Substitutions in a minibinder directed at a Sphingomonas gene transfer agent protein

The target is a gene transfer agent protein from Sphingomonas, possibly a single domain of it. The binding site spreads across several β-strands and neighbouring loops, and mixes hydrophobic side chains with charged ones. The binder is a helical miniprotein of 80 residues.

Target sequence: MTVRDTILAAIVAALAPLAPEVELEPAGDPIDFPALGITDSGHRVLEREVDITRRVMTVTVDGFVEGEGGLAPTAARNRLHAAVVAALLDDGTLGGTVELIEDADARLFAAQLSSKRRLGFAQDFDVQFTTARADPALAA

Starting binder sequence: DERERRRQESLVRIAKMLLFWATYLQREEGEKIDLREQMVIWAKNVLGYSEEEARAFYEREKDENEERYRANRARRRARA

The predicted pose of the binder on its target:
Amino acid sequence: MTVRDTILAAIVAALAPLAPEVELEPAGDPIDFPALGITDSGHRVLEREVDITRRVMTVTVDGFVEGEGGLAPTAARNRLHAAVVAALLDDGTLGGTVELIEDADARLFAAQLSSKRRLGFAQDFDVQFTTARADPALAA
Amino acid sequence: DERERRRQESLVRIAKMLLFWATYLQREEGEKIDLREQMVIWAKNVLGYSEEEARAFYEREKDENEERYRANRARRRARA
Repeated sequence: MTVRDTILAAIVAALAPLAPEVELEPAGDPIDFPALGITDSGHRVLEREVDITRRVMTVTVDGFVEGEGGLAPTAARNRLHAAVVAALLDDGTLGGTVELIEDADARLFAAQLSSKRRLGFAQDFDVQFTTARADPALAA
Repeated sequence: DERERRRQESLVRIAKMLLFWATYLQREEGEKIDLREQMVIWAKNVLGYSEEEARAFYEREKDENEERYRANRARRRARA
């Protein structure tokens, strides 16, 4: 299992209690709500040394709630968003899986069709980890 | 920049999900929804697209959305 897969699995595990549907790289639209989708959005190289490369992976968590009009769906979305951030930033290291995880930009949305509303967010997380210089799958 | 590109990819994913949702409501729930018009609105509001860009986005995405809807419908019927 690559270090990337280990990080993503840790994120899935941390978020699993928060929603009936939590899916890594979701292939379809959510069926049950609230729902969380986790996307690996790539990485940047922070620093290269002879034996290691330091990297920052961006992971995006999309969250969705549904409801009818009024304040309850907005509160549910905001509560889910806060719960996601709290779960991933708990000790700042995903239980020691990574060197640092921090929240980055968030995007909120609300959409309405007829009497139904879908509200959501997309929250980026910057995840710092180190690999062998010549092997991005091998944690160092 | 790379950060802005990643942000836009996330918003595109959301917009595609909204198109599917509108399709589902139109076909499964009988809602009177103009898919093109609704998607143009959301592409402008969610993606920050111009009117032209929003229309092009819908035209690029409509066939894949239809395939996704048909696949979703088939999976739902198989579970029933």

Each trial alters the working design, meaning the best binder so far, and is compared with it. All structures and outcomes are computed predictions, and none has been tested by experiment.

Trial 1. Leucine in place of binder Met17 is predicted to leave the binder about as potent as the working design. From helix 1, methionine rests against target Phe64, Phe109 and Arg118. The shorter, branched leucine keeps Phe64 and trades the other two for target Asp29, which suggests that a different hydrophobic shape can serve here. Methionine stays.

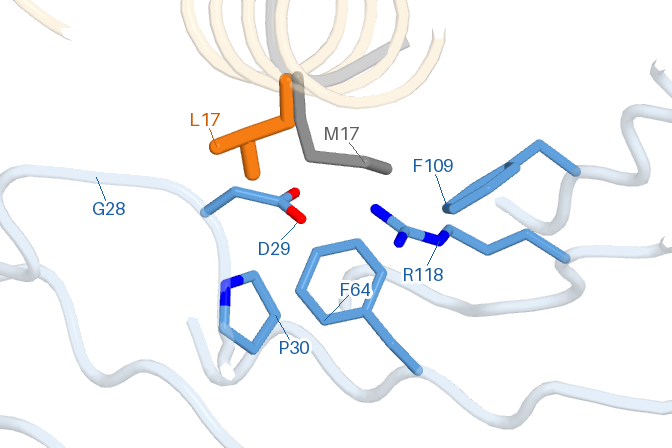
Leucine in place of binder Met17, with the old side chain gray, the new one orange, and target residues including Asp29, Phe64, Phe109 and Arg118 blue. Throughout, dashed lines are the polar contacts of just the one model drawn; the text goes by what most predictions agree on, which may be fewer bonds.

Trial 2. Aspartate in place of Arg3 in the binder: likely on par with the working design in predicted binding. The helix 1 arginine forms a salt bridge with target Asp105, whereas aspartate finds no lasting partner. Elsewhere, binder Arg79 gains a salt bridge with target Asp32, so the lost pair may be either minor or compensated. Arg3 is retained.

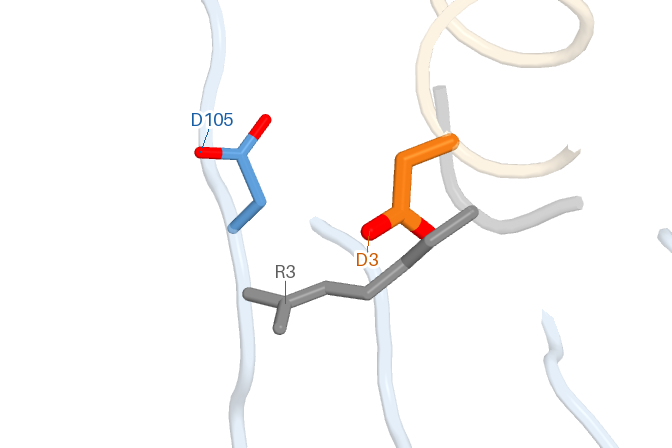
Aspartate in place of binder Arg3, beside target Asp105.

Trial 3. The substitution here is glutamine in place of binder Leu18, and predicted binding worsens. Leucine, on helix 1, lies against target Ala111, while the variant cannot be placed reliably on the target. A polar amide is probably a poor cover for the alanine methyl group, which offers no hydrogen bond in exchange for displaced water. Leu18 is kept.

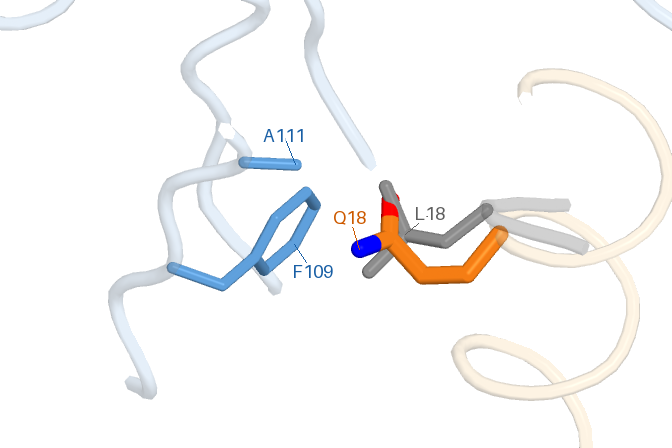
Glutamine in place of binder Leu18, with target Phe109 and Ala111.

Trial 4. With valine in place of binder Arg7, one would expect tighter binding than the working design achieves. The helix 1 arginine only grazes target Arg107, whereas valine settles against it, plausibly replacing a clash of like charges with nonpolar contact. Binder Arg76 also gains a salt bridge to target Asp29 and a hydrogen bond to the backbone of target Pro30. Binder Arg79 pairs with target Asp32, while binder Leu25 loses touch with target Lys116. The Val7 variant becomes the working design.

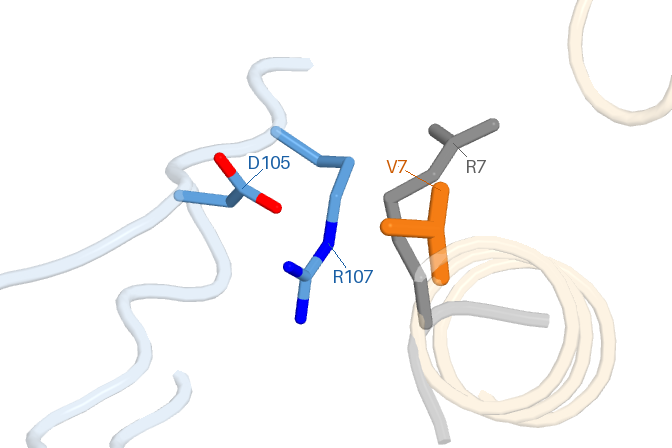
Valine in place of binder Arg7, with target Asp105 and Arg107.

Trial 5. Tyrosine in place of binder Trp21 may, by prediction, render the binder far less potent than the working design. This helix 1 tryptophan spans target Ala111, Leu113, Lys116, Arg117 and Arg118, and with tyrosine no dependable bound arrangement emerges. The smaller ring presumably cannot cover the surface that the broad indole does. Trp21 remains.

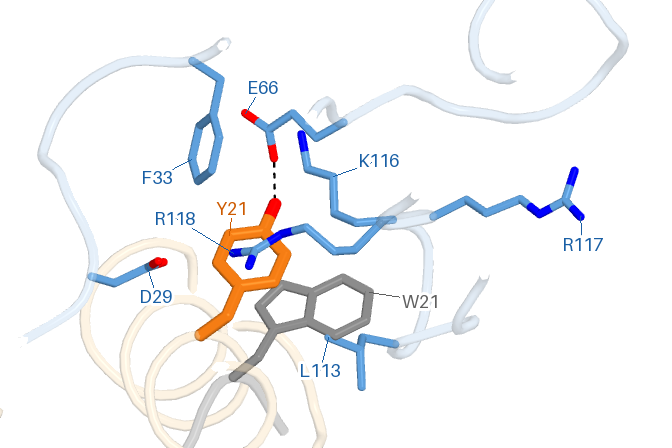
Tyrosine in place of binder Trp21, among target residues including Leu113, Lys116, Arg117 and Arg118.

Trial 6. Phenylalanine in place of Leu18 in the binder: modelled as roughly level with the working design. The ring keeps leucine's contact with target Ala111 and adds target Phe109. Binder Ile14 gains target Phe64, binder Met17 exchanges target Phe109 and Arg118 for Pro30, and the salt bridge from binder Glu29 to target Lys116 disappears. The extra bulk seems to redistribute packing without net benefit, and leucine stays.

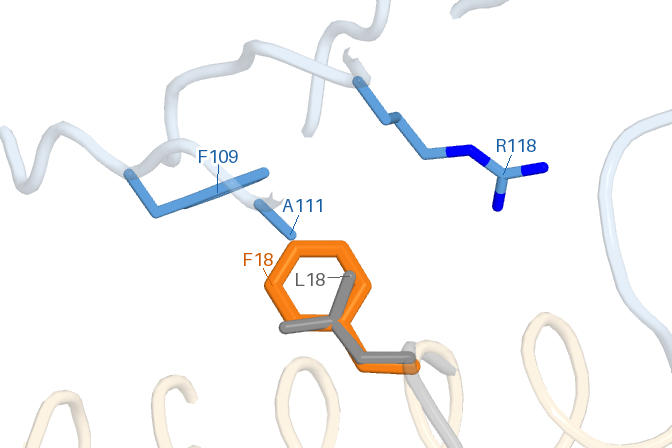
Phenylalanine in place of binder Leu18, with target Phe109, Ala111 and Arg118.

Trial 7. This trial concerns arginine in place of binder Met17, and computed binding weakens. Of methionine's target partners, Phe64, Phe109 and Arg118, arginine keeps only the first. Binder Glu29 also loses its salt bridge to target Lys116, and binder Arg76 its links to target Asp29 and Pro30. Since leucine gives up the same two packing partners harmlessly, the likelier cause is a positive charge in a hydrophobic patch near target Arg118. Met17 is kept.

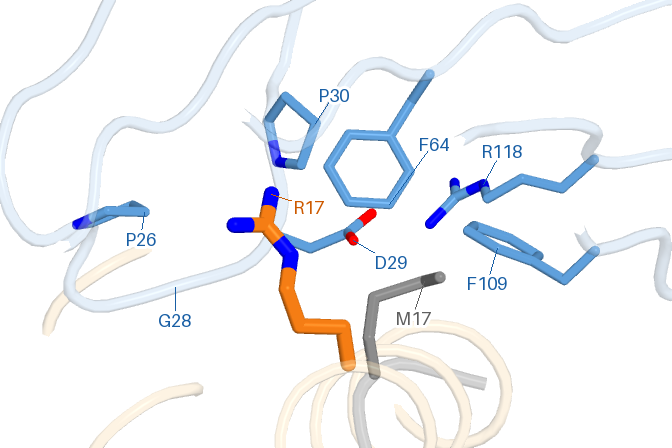
Arginine in place of binder Met17, among target residues including Phe64, Phe109 and Arg118.

Trial 8. One would expect the variant with alanine in place of binder Glu31 to bind about as tightly as the working design. The loop glutamate lies against target Ser114 and hydrogen-bonds to it, while alanine scarcely reaches it. The salt bridge from binder Arg76 to target Asp29 also lapses. Neither polar link appears essential, perhaps because water competes for these groups. The working design is unchanged.

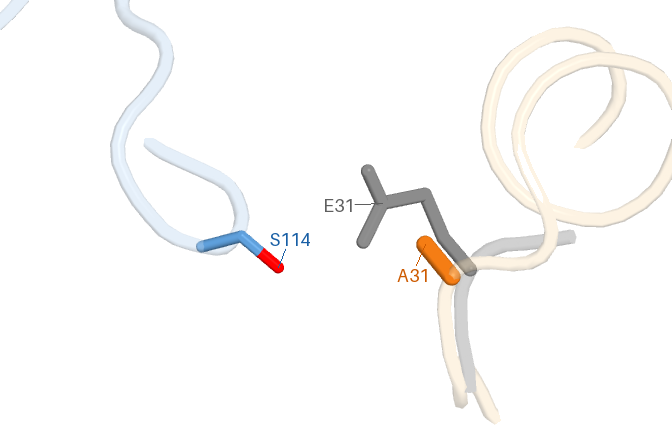
Alanine in place of binder Glu31, beside target Ser114.

Trial 9. Glutamine in place of binder Arg13 is predicted to make the binder much less potent than the working design. Arginine reaches from helix 1 to form a salt bridge with target Asp62, and the variant's position on the target is uncertain. Glutamine can donate hydrogen bonds but is neutral, which points to the charge pair as important. Arg13 stays.

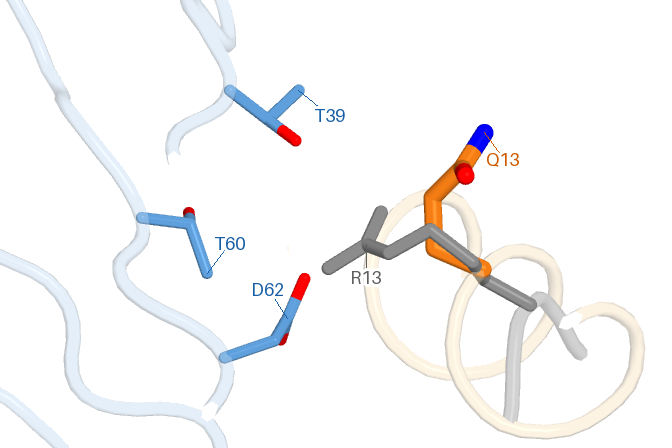
Glutamine in place of binder Arg13, with target Thr39, Thr60 and Asp62.

Trial 10. Phenylalanine in place of Ile33 in the binder: likely a match for the working design in computed affinity. Both side chains at this loop position lean on target Leu113. The larger ring finds no further partner, so isoleucine apparently supplies enough hydrophobic surface already, and it is retained.

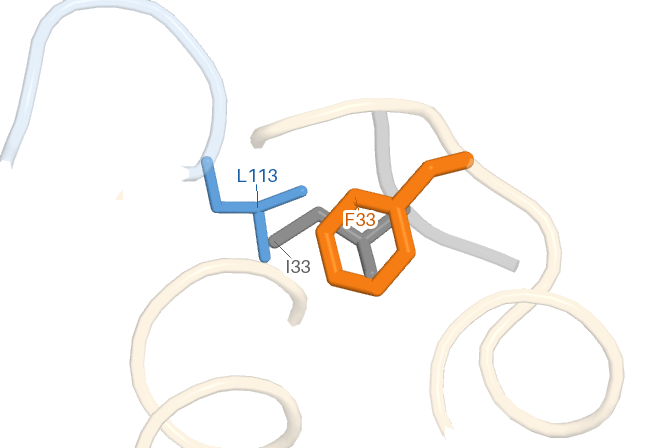
Phenylalanine in place of binder Ile33, beside target Leu113.

Trial 11. Here the substitution is isoleucine in place of binder Val7, and predicted binding holds. Isoleucine preserves the contact with target Arg107 and extends to target Asp105. Both residues are β-branched and nonpolar, and one more carbon beside a carboxylate probably adds little. Val7 is kept.

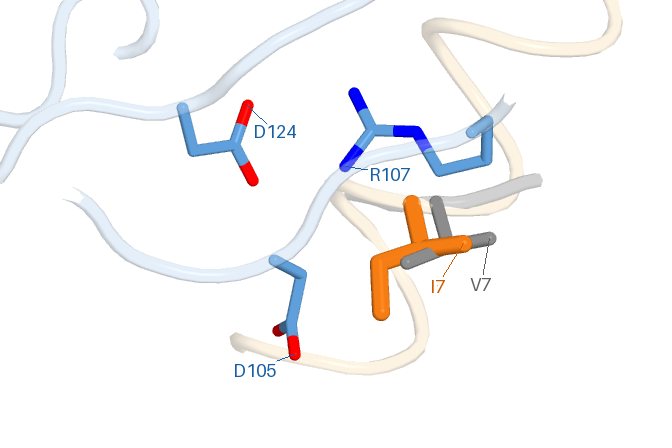
Isoleucine in place of binder Val7, with target Asp105, Arg107 and Asp124.

Trial 12. A binder with glutamine in place of Trp21, aspartate in place of Leu25 and lysine in place of Arg75 would be expected to bind far more weakly than the working design. Beforehand, the tryptophan covers target Ala111, Leu113 and Lys116 through Arg118, and the leucine also meets target Leu113. The arginine, on helix 3, touches target Ile31 and hydrogen-bonds to the backbone of target Asp29. No trustworthy placement is found for the variant. Making two hydrophobic helix 1 residues polar is a plausible cause, in keeping with trial 5, but the three effects cannot be separated. None is carried forward.

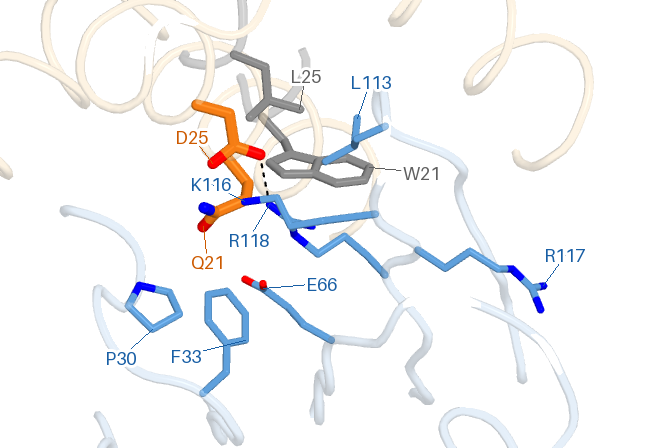
Glutamine and aspartate in place of binder Trp21 and Leu25, among target residues including Leu113, Lys116, Arg117 and Arg118.

Trial 13. Valine in place of binder Phe20 may, as modelled, render the binder far more potent than the working design. Either helix 1 residue sits against target Asp29. Elsewhere, binder Arg75 gains a salt bridge with target Glu21, and binder Met17 shifts from target Phe109 and Arg118 to Pro26. The local contact does not explain so large a gain, although a bulky ring may fit awkwardly against this target loop. Val20 enters the working design.

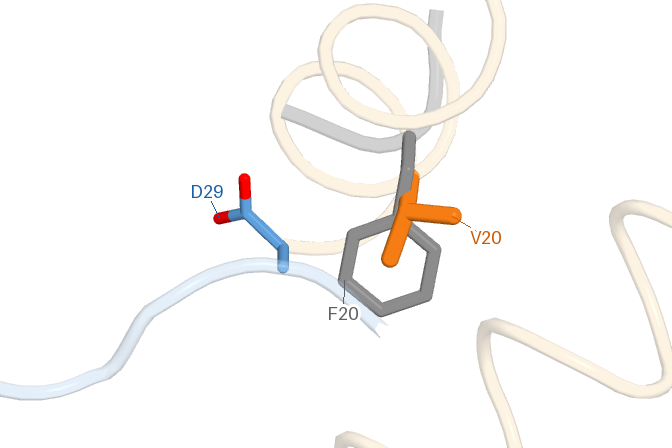
Valine in place of binder Phe20, beside target Asp29.

Trial 14. Glutamine in place of Val20 in the binder: predicted to be on par with the working design. Glutamine still rests on target Asp29 and adds a hydrogen bond to its backbone. Binder Trp21 picks up target Gln112 and Arg117, while packing is lost between binder Arg3 and target Asp105 and between binder Met17 and target Pro26. As polar and nonpolar residues do equally well, the gain in trial 13 probably comes from removing the ring. Valine stays.

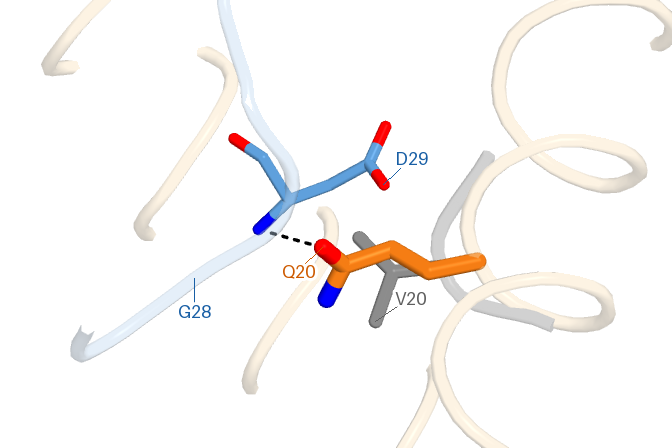
Glutamine in place of binder Val20, with target Gly28 and Asp29.

Trial 15. This trial examines threonine in place of binder Arg13, and predicted binding worsens sharply. Arginine lies along target Thr39 and pairs with target Asp62, whereas threonine makes no persistent contact. It seems to lack both the reach and the charge that this position calls for. Arg13 is retained.

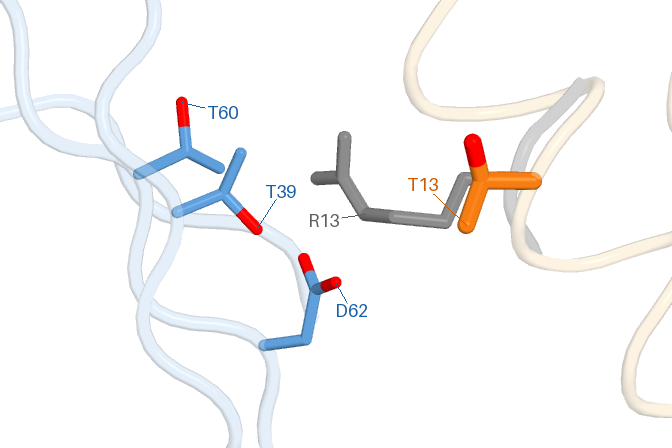
Threonine in place of binder Arg13, with target Thr39, Thr60 and Asp62.

Trial 16. With leucine in place of binder Arg13, one would expect much weaker binding than for the working design. The variant has no well-defined position on the target. Leucine suits a helix and might mimic arginine's packing against target Thr39, but it cannot pair with target Asp62. Together with glutamine and threonine, it implicates the salt bridge, and arginine stays.

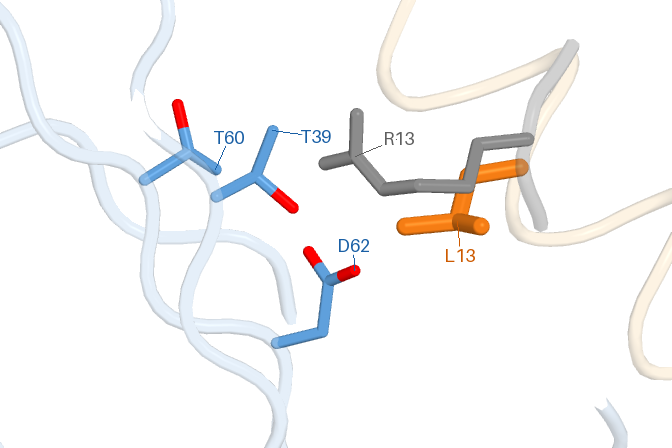
Leucine in place of binder Arg13, laid onto the earlier design's pose, with target Thr39, Thr60 and Asp62.

Trial 17. Glycine in place of Met39, leucine in place of Val46 and alanine in place of Asn72, all in the binder, are together predicted to make it more potent than the working design. On helix 2, neither residue at position 39 holds a target contact, and position 46 goes from none to brushing target Phe109. On helix 3, asparagine's hydrogen bond to the backbone of target Asp29 gives way to a glancing alanine contact with target Ile31. Binder Met17 leaves target Pro26 for Pro30, Phe109 and Arg118. Binder Arg13 loses target Thr39, and binder Arg76 loses its hydrogen bond to target Pro30. Better seating of the methionine may contribute, but no single substitution can be credited. All three are carried forward.

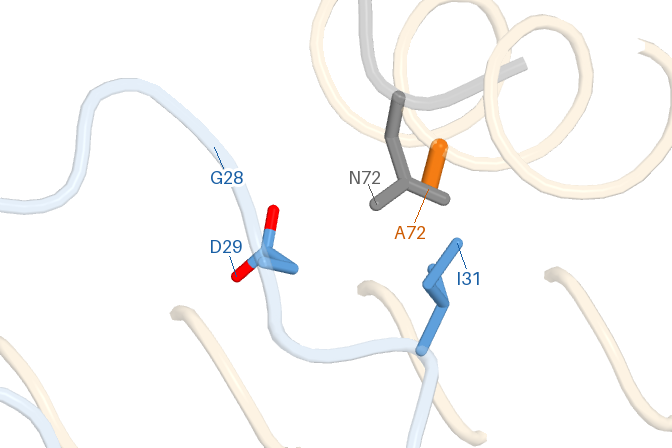
Alanine in place of binder Asn72, with target Gly28, Asp29 and Ile31.

The best design overall comes from trial 17. It differs from the start by Val7, Val20, Gly39, Leu46 and Ala72, is predicted to bind far better, and has a confidently modelled interface.

Final binder sequence: DERERRVQESLVRIAKMLLVWATYLQREEGEKIDLREQGVIWAKNLLGYSEEEARAFYEREKDENEERYRAARARRRARA

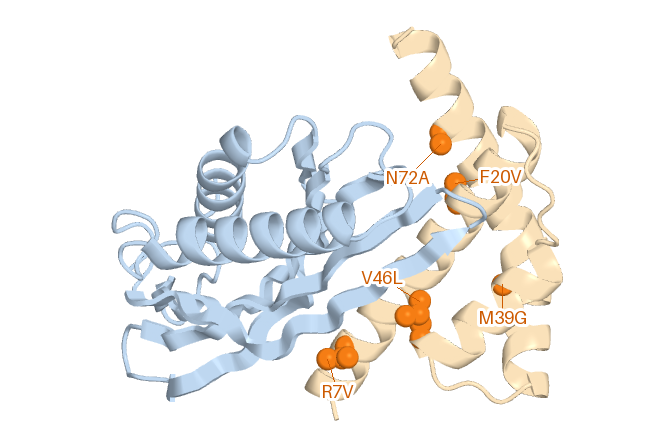
The whole final complex, with the target pale blue, the binder pale orange, and side chains that differ from the start as orange spheres.

Against this target, the predictions favor an interface carried by binder helix 1, with arginine at position 13 to pair with target Asp62 and tryptophan at position 21 to cover the target surface around Leu113 and Arg118. Between them, they favor hydrophobic residues over target Phe64, Phe109 and Ala111: methionine or leucine at binder position 17, and leucine or phenylalanine at 18. Binder position 7 does better with valine or isoleucine against target Arg107, and position 20 with valine or glutamine against target Asp29. Binder Gly39, Leu46 and Ala72 are supported only as a set.

Binder positions 3, 31 and 33 tolerate the one alternative tried at each. In the final model, binder Gln38 and Trp42 help cover target Leu113, and helix 3 arginines meet target Asp29 and Asp32, though no trial isolates their worth. The predictions disfavor a neutral residue at binder position 13, a smaller ring at 21, arginine at 7 or 17, a polar amide at 18, and a bulky phenyl ring at 20.